# Designing an antibody Fv against a DHHA1 domain-containing protein

Target, a DHHA1 domain-containing protein from Actinomycetes: GRPAAVALAGISSDTGKPVIFVAVNGPAQDSGIKAGDLVRSASVILGGGGGGKPDFAQGGGQDARKIGEALRAVEQQVRSQQVSEA

Starting Fv, with each chain numbered sequentially: VH: QVQLVQSGAEVKKPGSSVKVSCKASGGSFSIYIISWVRQAPGQGLEWMGGILPGFGKTNYAQKFQGRVTITADESTSTAYMELSSLRSEDTAVYYCARTDGPSGGFASLGKLALAIWGQGTTVTVSS VL: QSALTQPASVSASPGQSITISCTGTSSDVGNILFVSWYQQHPGKAPKLLIFDVSKRPSGVSHRFSGSKSGNTASLTISGLQAEDEADYYCSSILTPLNFVFGTGTKVTVL

The predicted pose of the binder on its target:
Amino acid sequence: GRPAAVALAGISSDTGKPVIFVAVNGPAQDSGIKAGDLVRSASVILGGGGGGKPDFAQGGGQDARKIGEALRAVEQQVRSQQVSEA
Amino acid sequence: QVQLVQSGAEVKKPGSSVKVSCKASGGSFSIYIISWVRQAPGQGLEWMGGILPGFGKTNYAQKFQGRVTITADESTSTAYMELSSLRSEDTAVYYCARTDGPSGGFASLGKLALAIWGQGTTVTVSS
Amino acid sequence: QSALTQPASVSASPGQSITISCTGTSSDVGNILFVSWYQQHPGKAPKLLIFDVSKRPSGVSHRFSGSKSGNTASLTISGLQAEDEADYYCSSILTPLNFVFGTGTKVTVL
């Protein structure tokens, strides 16, 4: 299929702090998009850290108000890498 | 408008396996999590595992690790749950359920609740 | 292996309000991310009532409300009606591919 990514973020009900998960399919990985890289970038925006495998990763931070910004950054990064590959 | 339609009831002998299907209609399949939940007679709901179909990502509840396999076929928009080494205590109704997340795959985790449920599949394990 | 603890049963007369608790009590549920609530009538599949702690899906009565304090979530049913007699389950999403259900509460309308 086509390159695709999924990013899911929210606020931990226990801590009130943001968490983020990213999954990336095979075609997206073949074009150089890695879930760990996306999560690391998003977690910096959230004020924290994260990482994982090329297909699935998680992270988080301190500032839940930044979740929208972090999700948009992941989306933009995915789209820019897809355009570079075309 | 999204519906999940499950395969029909099964009667199985101890030691055998069962494979239940869950066909999704209406909308995208690959970016929504499908979970399997069972309910033994007179008992509560028990999460068995789930899959993110287009991404080949699965996870299973510890209780079922090693006996359950969850798969998906994107071409038919169908998820499957196979439970092996059946015992009488596996007699239950098995449900598939899906999140109603936003389009495009970028969503708050709070939207991962199981919004859409299949009708259930009764599996009876008896000798 | 983990479950969220709920009272086994709650009963009240029509018109009264009830509250059902849902408590995480083990290390597996100590990082509860999000809470949802489900209603199940006998012989039917569960129906989503509340997601993300306190939000109602379209079509769910305002008589159902959710809240959370610490590691305890609550579902409140106000103006209790006969049709509310059912089993109720809380659930927590631990990660996108990891869910846990509560033990369930049978609501009886007297």

Every structure and outcome here is a computed prediction, not a laboratory measurement.

## CDR-H2, CDR-L1 and CDR-H3

What does heavy-chain Phe55→Leu do in CDR-H2?

Prediction: The modelled interface deteriorates. Phenylalanine covers target Ala4, Ala5, Val6, Ala23, Val24 and Asn25, whereas the leucine design cannot be placed reliably. A broad ring may suit this patch of small side chains. The starting design remains the reference, the best so far.

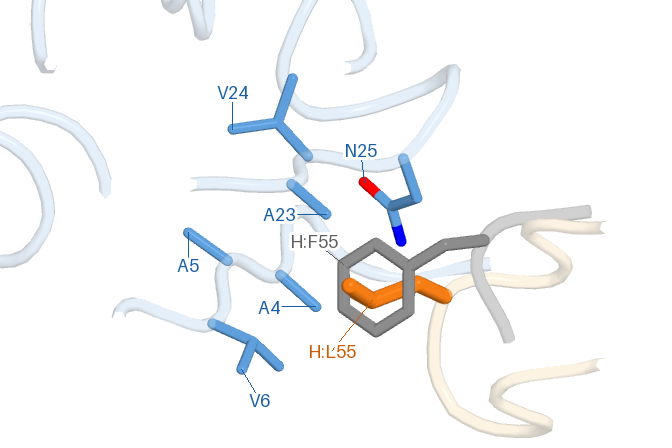
Heavy-chain Phe55→Leu near target Ala4–Val6 and Ala23–Asn25, with the old side chain gray, the new one orange and the target blue. The close-ups each come from a single predicted structure, whose polar contacts are dashed; the text counts only contacts that most of the models share.

How does light-chain Gly30→Arg fare in CDR-L1?

Prediction: Predicted affinity is higher. Glycine only grazes target Asp14, while arginine rests against it and forms a backbone hydrogen bond with Ser13. Its positive charge may suit the acidic Asp14. Light-chain Asp28 also bonds to Ser13, although heavy-chain Ser108 and Leu109 lose some contacts. This design becomes the reference.

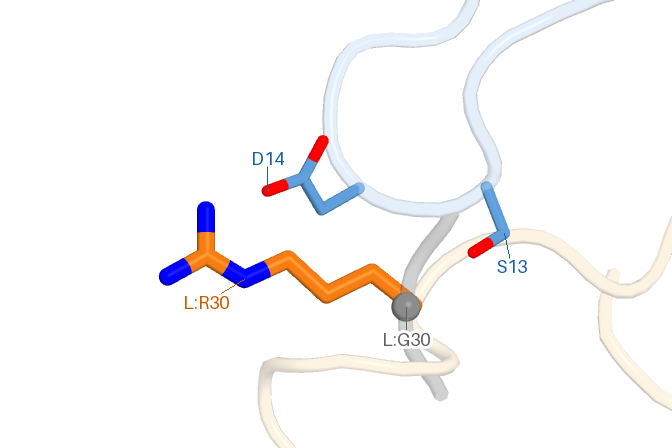
Light-chain Gly30→Arg near target Ser13 and Asp14, with the old binder overlaid on the new pose.

Does heavy-chain Ser108→Arg, in CDR-H3, make a difference?

Prediction: The modelled interface is about as good as before. Serine brushes target Ala9 and Leu71, and arginine reaches Ile67. Lost light-chain contacts with target Ser13 and Phe21 may offset that gain. Serine stays.

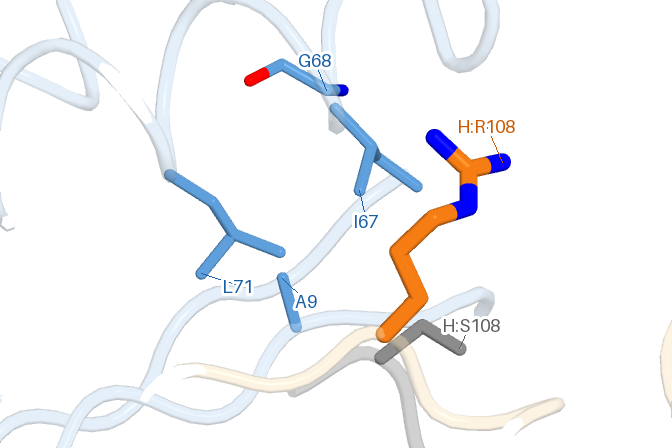
Heavy-chain Ser108→Arg near target Ala9, Ile67, Gly68 and Leu71.

## Beside the target's strands

What follows from light-chain Phe34→Tyr in CDR-L1?

Prediction: The modelled interface improves greatly. Both rings lie against target Gly10 and Ile11, but tyrosine adds a hydrogen bond to the Ile11 backbone. Its hydroxyl probably satisfies a polar group on the strand while the ring preserves the packing. Heavy-chain Leu52 also meets target Val6. The reference now carries light-chain Arg30 and Tyr34.

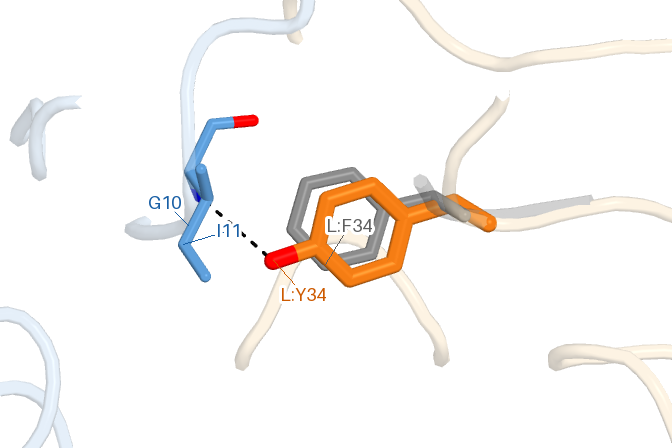
Light-chain Phe34→Tyr near target Gly10 and Ile11.

How does heavy-chain Phe55→Leu fare in this new background?

Prediction: Predicted affinity is much lower. Leucine keeps most of phenylalanine's partners, losing only target Ala5, which hardly explains so large a drop. It may touch the same residues less snugly than a flat ring does. Phenylalanine is retained.

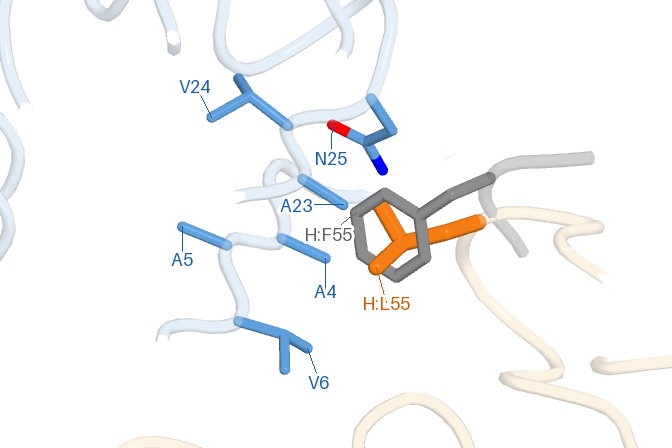
Heavy-chain Phe55→Leu near target Ala4–Val6 and Ala23–Asn25.

What happens with light-chain Tyr34→Arg?

Prediction: The modelled interface deteriorates sharply. Arginine only skims target Ile11, giving up both the packing on Gly10 and Ile11 and the hydrogen bond. Although it can donate hydrogen bonds, its long, flexible side chain apparently cannot substitute for a ring here. Tyrosine stays.

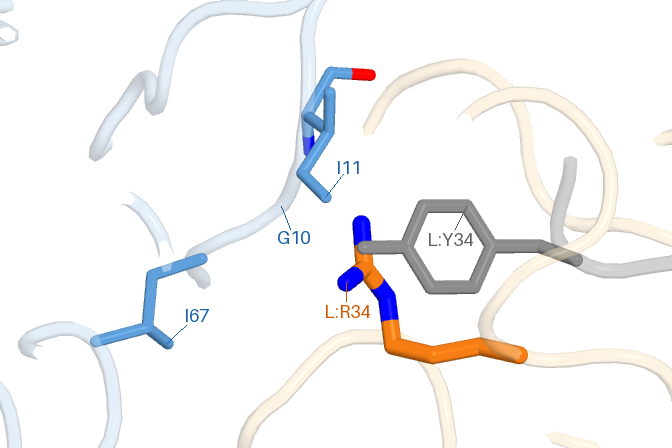
Light-chain Tyr34→Arg near target Gly10, Ile11 and Ile67.

## The light-chain loops and CDR-H2

Next door, what is the effect of light-chain Leu33→Asn?

Prediction: Predicted affinity is essentially unchanged. Leucine touches target Ile11 and Ser13. Asparagine keeps Ile11, and light-chain Asn31 picks up Ser13, so a hydrophobic side chain seems optional here. The reference keeps leucine.

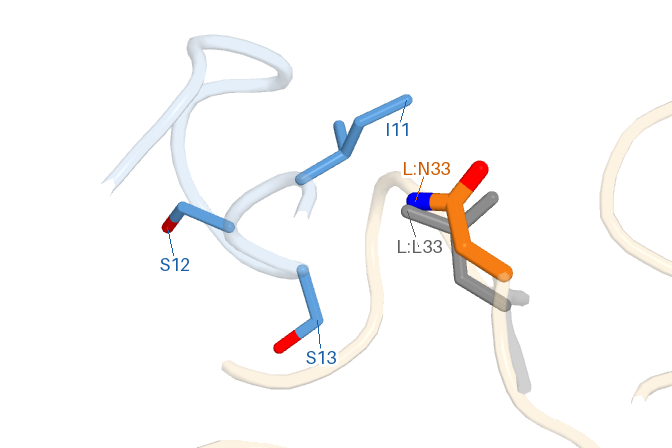
Light-chain Leu33→Asn near target Ile11, Ser12 and Ser13.

What about light-chain Leu94→Tyr in CDR-L3?

Prediction: The modelled interface holds level. Tyrosine settles against target Ser13, which leucine scarcely reaches, and light-chain Thr95 gains contact with target Phe21. Light-chain Tyr34 loses its packing on Ile11, however, so the changes may cancel. The replacement is not kept.

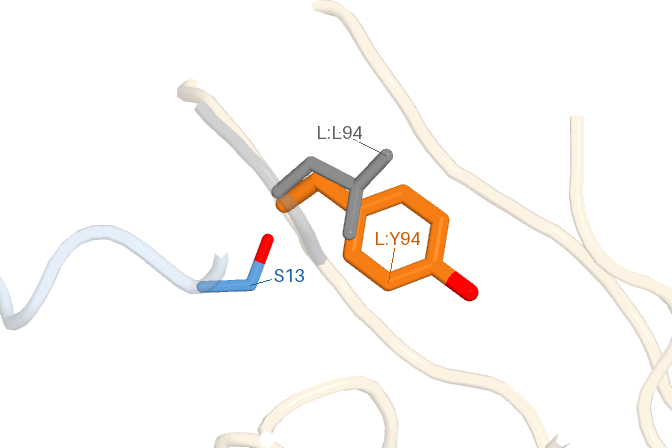
Light-chain Leu94→Tyr near target Ser13.

Back in CDR-H2, how does heavy-chain Phe55→Ile compare?

Prediction: Predicted affinity is lower. Isoleucine holds target Ala23, Val24 and Asn25 but lets go of Ala4, Ala5 and Val6. Like leucine, it seems a poor match for a patch spanning two stretches of the target, so phenylalanine remains.

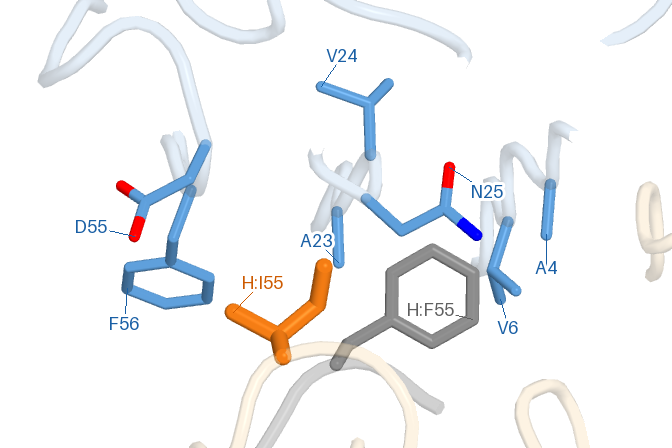
Heavy-chain Phe55→Ile near target Ala4, Val6, Ala23–Asn25, Asp55 and Phe56.

Does light-chain Ser27→Thr change anything in CDR-L1?

Prediction: There is no clear shift in predicted affinity. Both residues make only glancing contact with target Asp14, so the extra methyl group probably has little to press against. Light-chain Asn31 gains a hydrogen bond to target Ser13 as Leu33 loses contact with it. The reference stands.

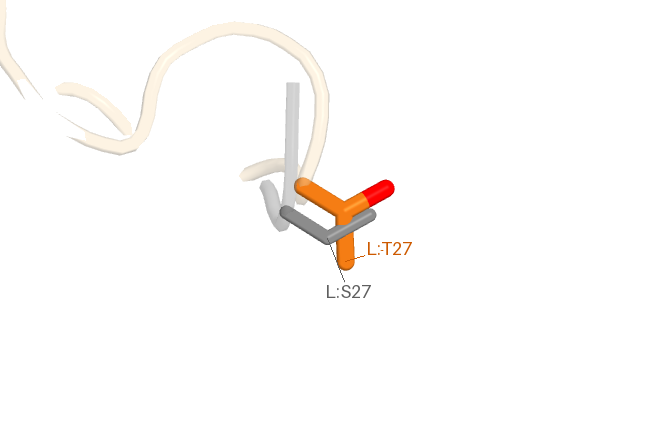
Light-chain Ser27→Thr, with no target residue close enough to draw.

Where does light-chain Tyr34→His lead?

Prediction: The modelled interface is comparable to the reference. Histidine reproduces tyrosine's packing on target Gly10 and Ile11 and its hydrogen bond to the Ile11 backbone. Taken with phenylalanine and arginine, this suggests that the site favors a ring that can also hydrogen-bond. Tyrosine is carried forward.

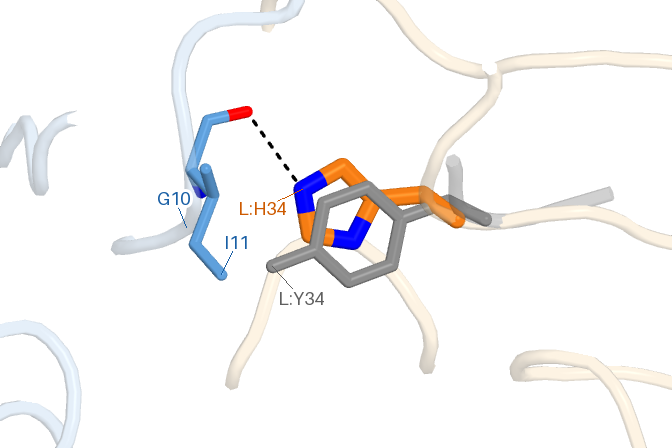
Light-chain Tyr34→His near target Gly10 and Ile11.

## CDR-H3 and the rim of CDR-L1

What comes of heavy-chain Gly104→Met in CDR-H3?

Prediction: Predicted affinity stays about the same. Glycine lies just within reach of target Ala5, and methionine finds no lasting partner, so its hydrophobic bulk appears to go unused. Glycine remains.

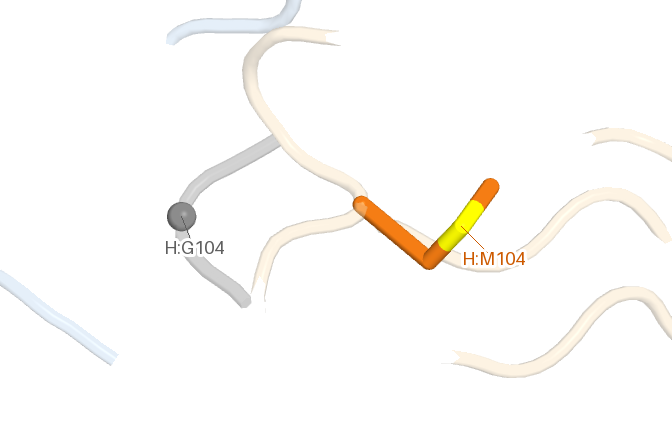
Heavy-chain Gly104→Met, with the old binder overlaid on the new pose and no target residue close enough to draw.

How does light-chain Ser27→His fare?

Prediction: The modelled interface neither improves nor deteriorates. Serine's faint contact with target Asp14 disappears, and histidine makes no consistent one in its place. As with threonine, the position seems too peripheral to matter much. The reference is unchanged.

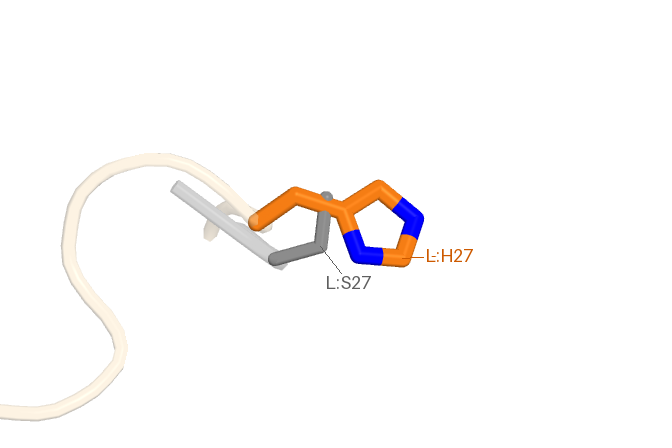
Light-chain Ser27→His, with no target residue close enough to draw.

What does heavy-chain Ala107→Gly do in CDR-H3?

Prediction: Predicted affinity is higher. Both residues form backbone hydrogen bonds with target Ala7 and Ala9. With glycine, heavy-chain Pro102 gains contact with target Leu8, and Leu109 with Leu8 and Ala9, although light-chain Tyr34 loses its packing on Ile11. Removing the methyl group may let the loop settle closer to the strand. This design becomes the reference.

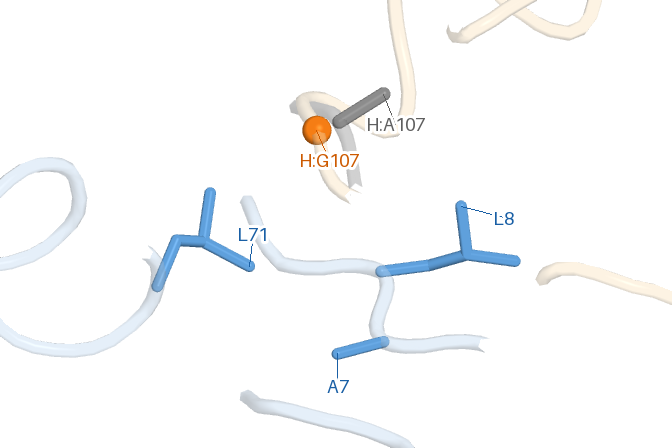
Heavy-chain Ala107→Gly near target Ala7, Leu8 and Leu71.

One residue along, what happens with heavy-chain Ser108→Phe?

Prediction: The modelled interface deteriorates severely. Serine merely brushes target Ala9 and Leu71, while phenylalanine presses on Ala7, Val74 and Glu75, which heavy-chain Phe106 already covers in the reference. The pose shifts: heavy-chain Phe55 loses target Ala4 and Ala5, and light-chain Leu33 loses Ser13. Since flexible arginine was tolerated earlier, the ring's rigid bulk may be the problem. Serine stays.

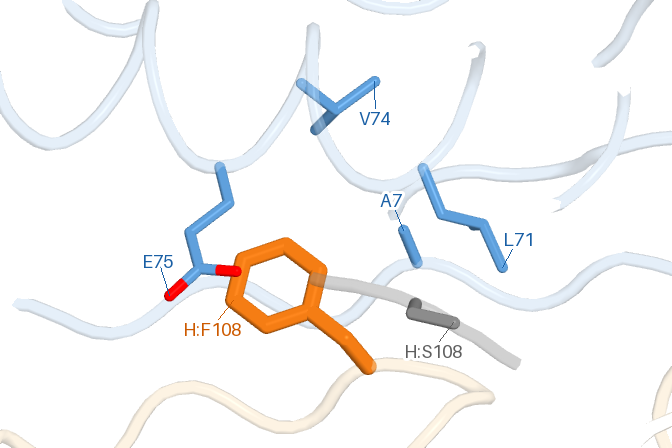
Heavy-chain Ser108→Phe near target Ala7, Leu71, Val74 and Glu75, with the old binder overlaid on the new pose.

## What this target wants from a binder

The best design combines light-chain Gly30→Arg and Phe34→Tyr with heavy-chain Ala107→Gly. Its predicted affinity is much higher than at the start, and its interface is modelled with confidence.

Final sequence: VH: QVQLVQSGAEVKKPGSSVKVSCKASGGSFSIYIISWVRQAPGQGLEWMGGILPGFGKTNYAQKFQGRVTITADESTSTAYMELSSLRSEDTAVYYCARTDGPSGGFGSLGKLALAIWGQGTTVTVSS VL: QSALTQPASVSASPGQSITISCTGTSSDVRNILYVSWYQQHPGKAPKLLIFDVSKRPSGVSHRFSGSKSGNTASLTISGLQAEDEADYYCSSILTPLNFVFGTGTKVTVL

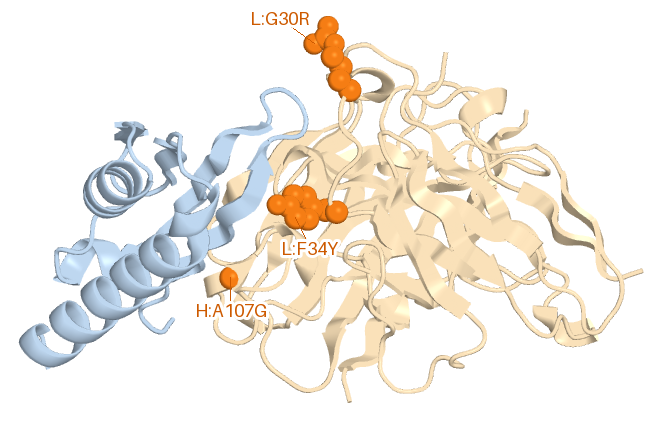
The final complex, with the target pale blue, the binder pale orange and the side chains that differ from the start as orange spheres.

The predictions favor a CDR-H3 that pairs with the target's strand at Ala7 and Ala9, through the backbones of heavy-chain residues 105, 107 and 109, with glycine preferred over alanine at 107. Hydrophobic side chains surround this pairing, though their identities go untested. Heavy-chain Phe106 reaches the target helix at Val74, Glu75 and Val78, while heavy-chain Pro102, Leu109 and Leu112 and light-chain Pro96 gather around target Leu8.

On the flanks, the predictions favor two rings: phenylalanine at heavy-chain 55, across the patch around target Val6 and Ala23, and tyrosine or histidine at light-chain 34, bonded to the target's Ile11 backbone. Arginine is preferred over glycine at light-chain 30, although it is not among the final model's main contacts.

They disfavor leucine or isoleucine at heavy-chain 55, arginine at light-chain 34 and phenylalanine at heavy-chain 108. The replacements tried at light-chain 27, 33 and 94 and heavy-chain 104 make little predicted difference.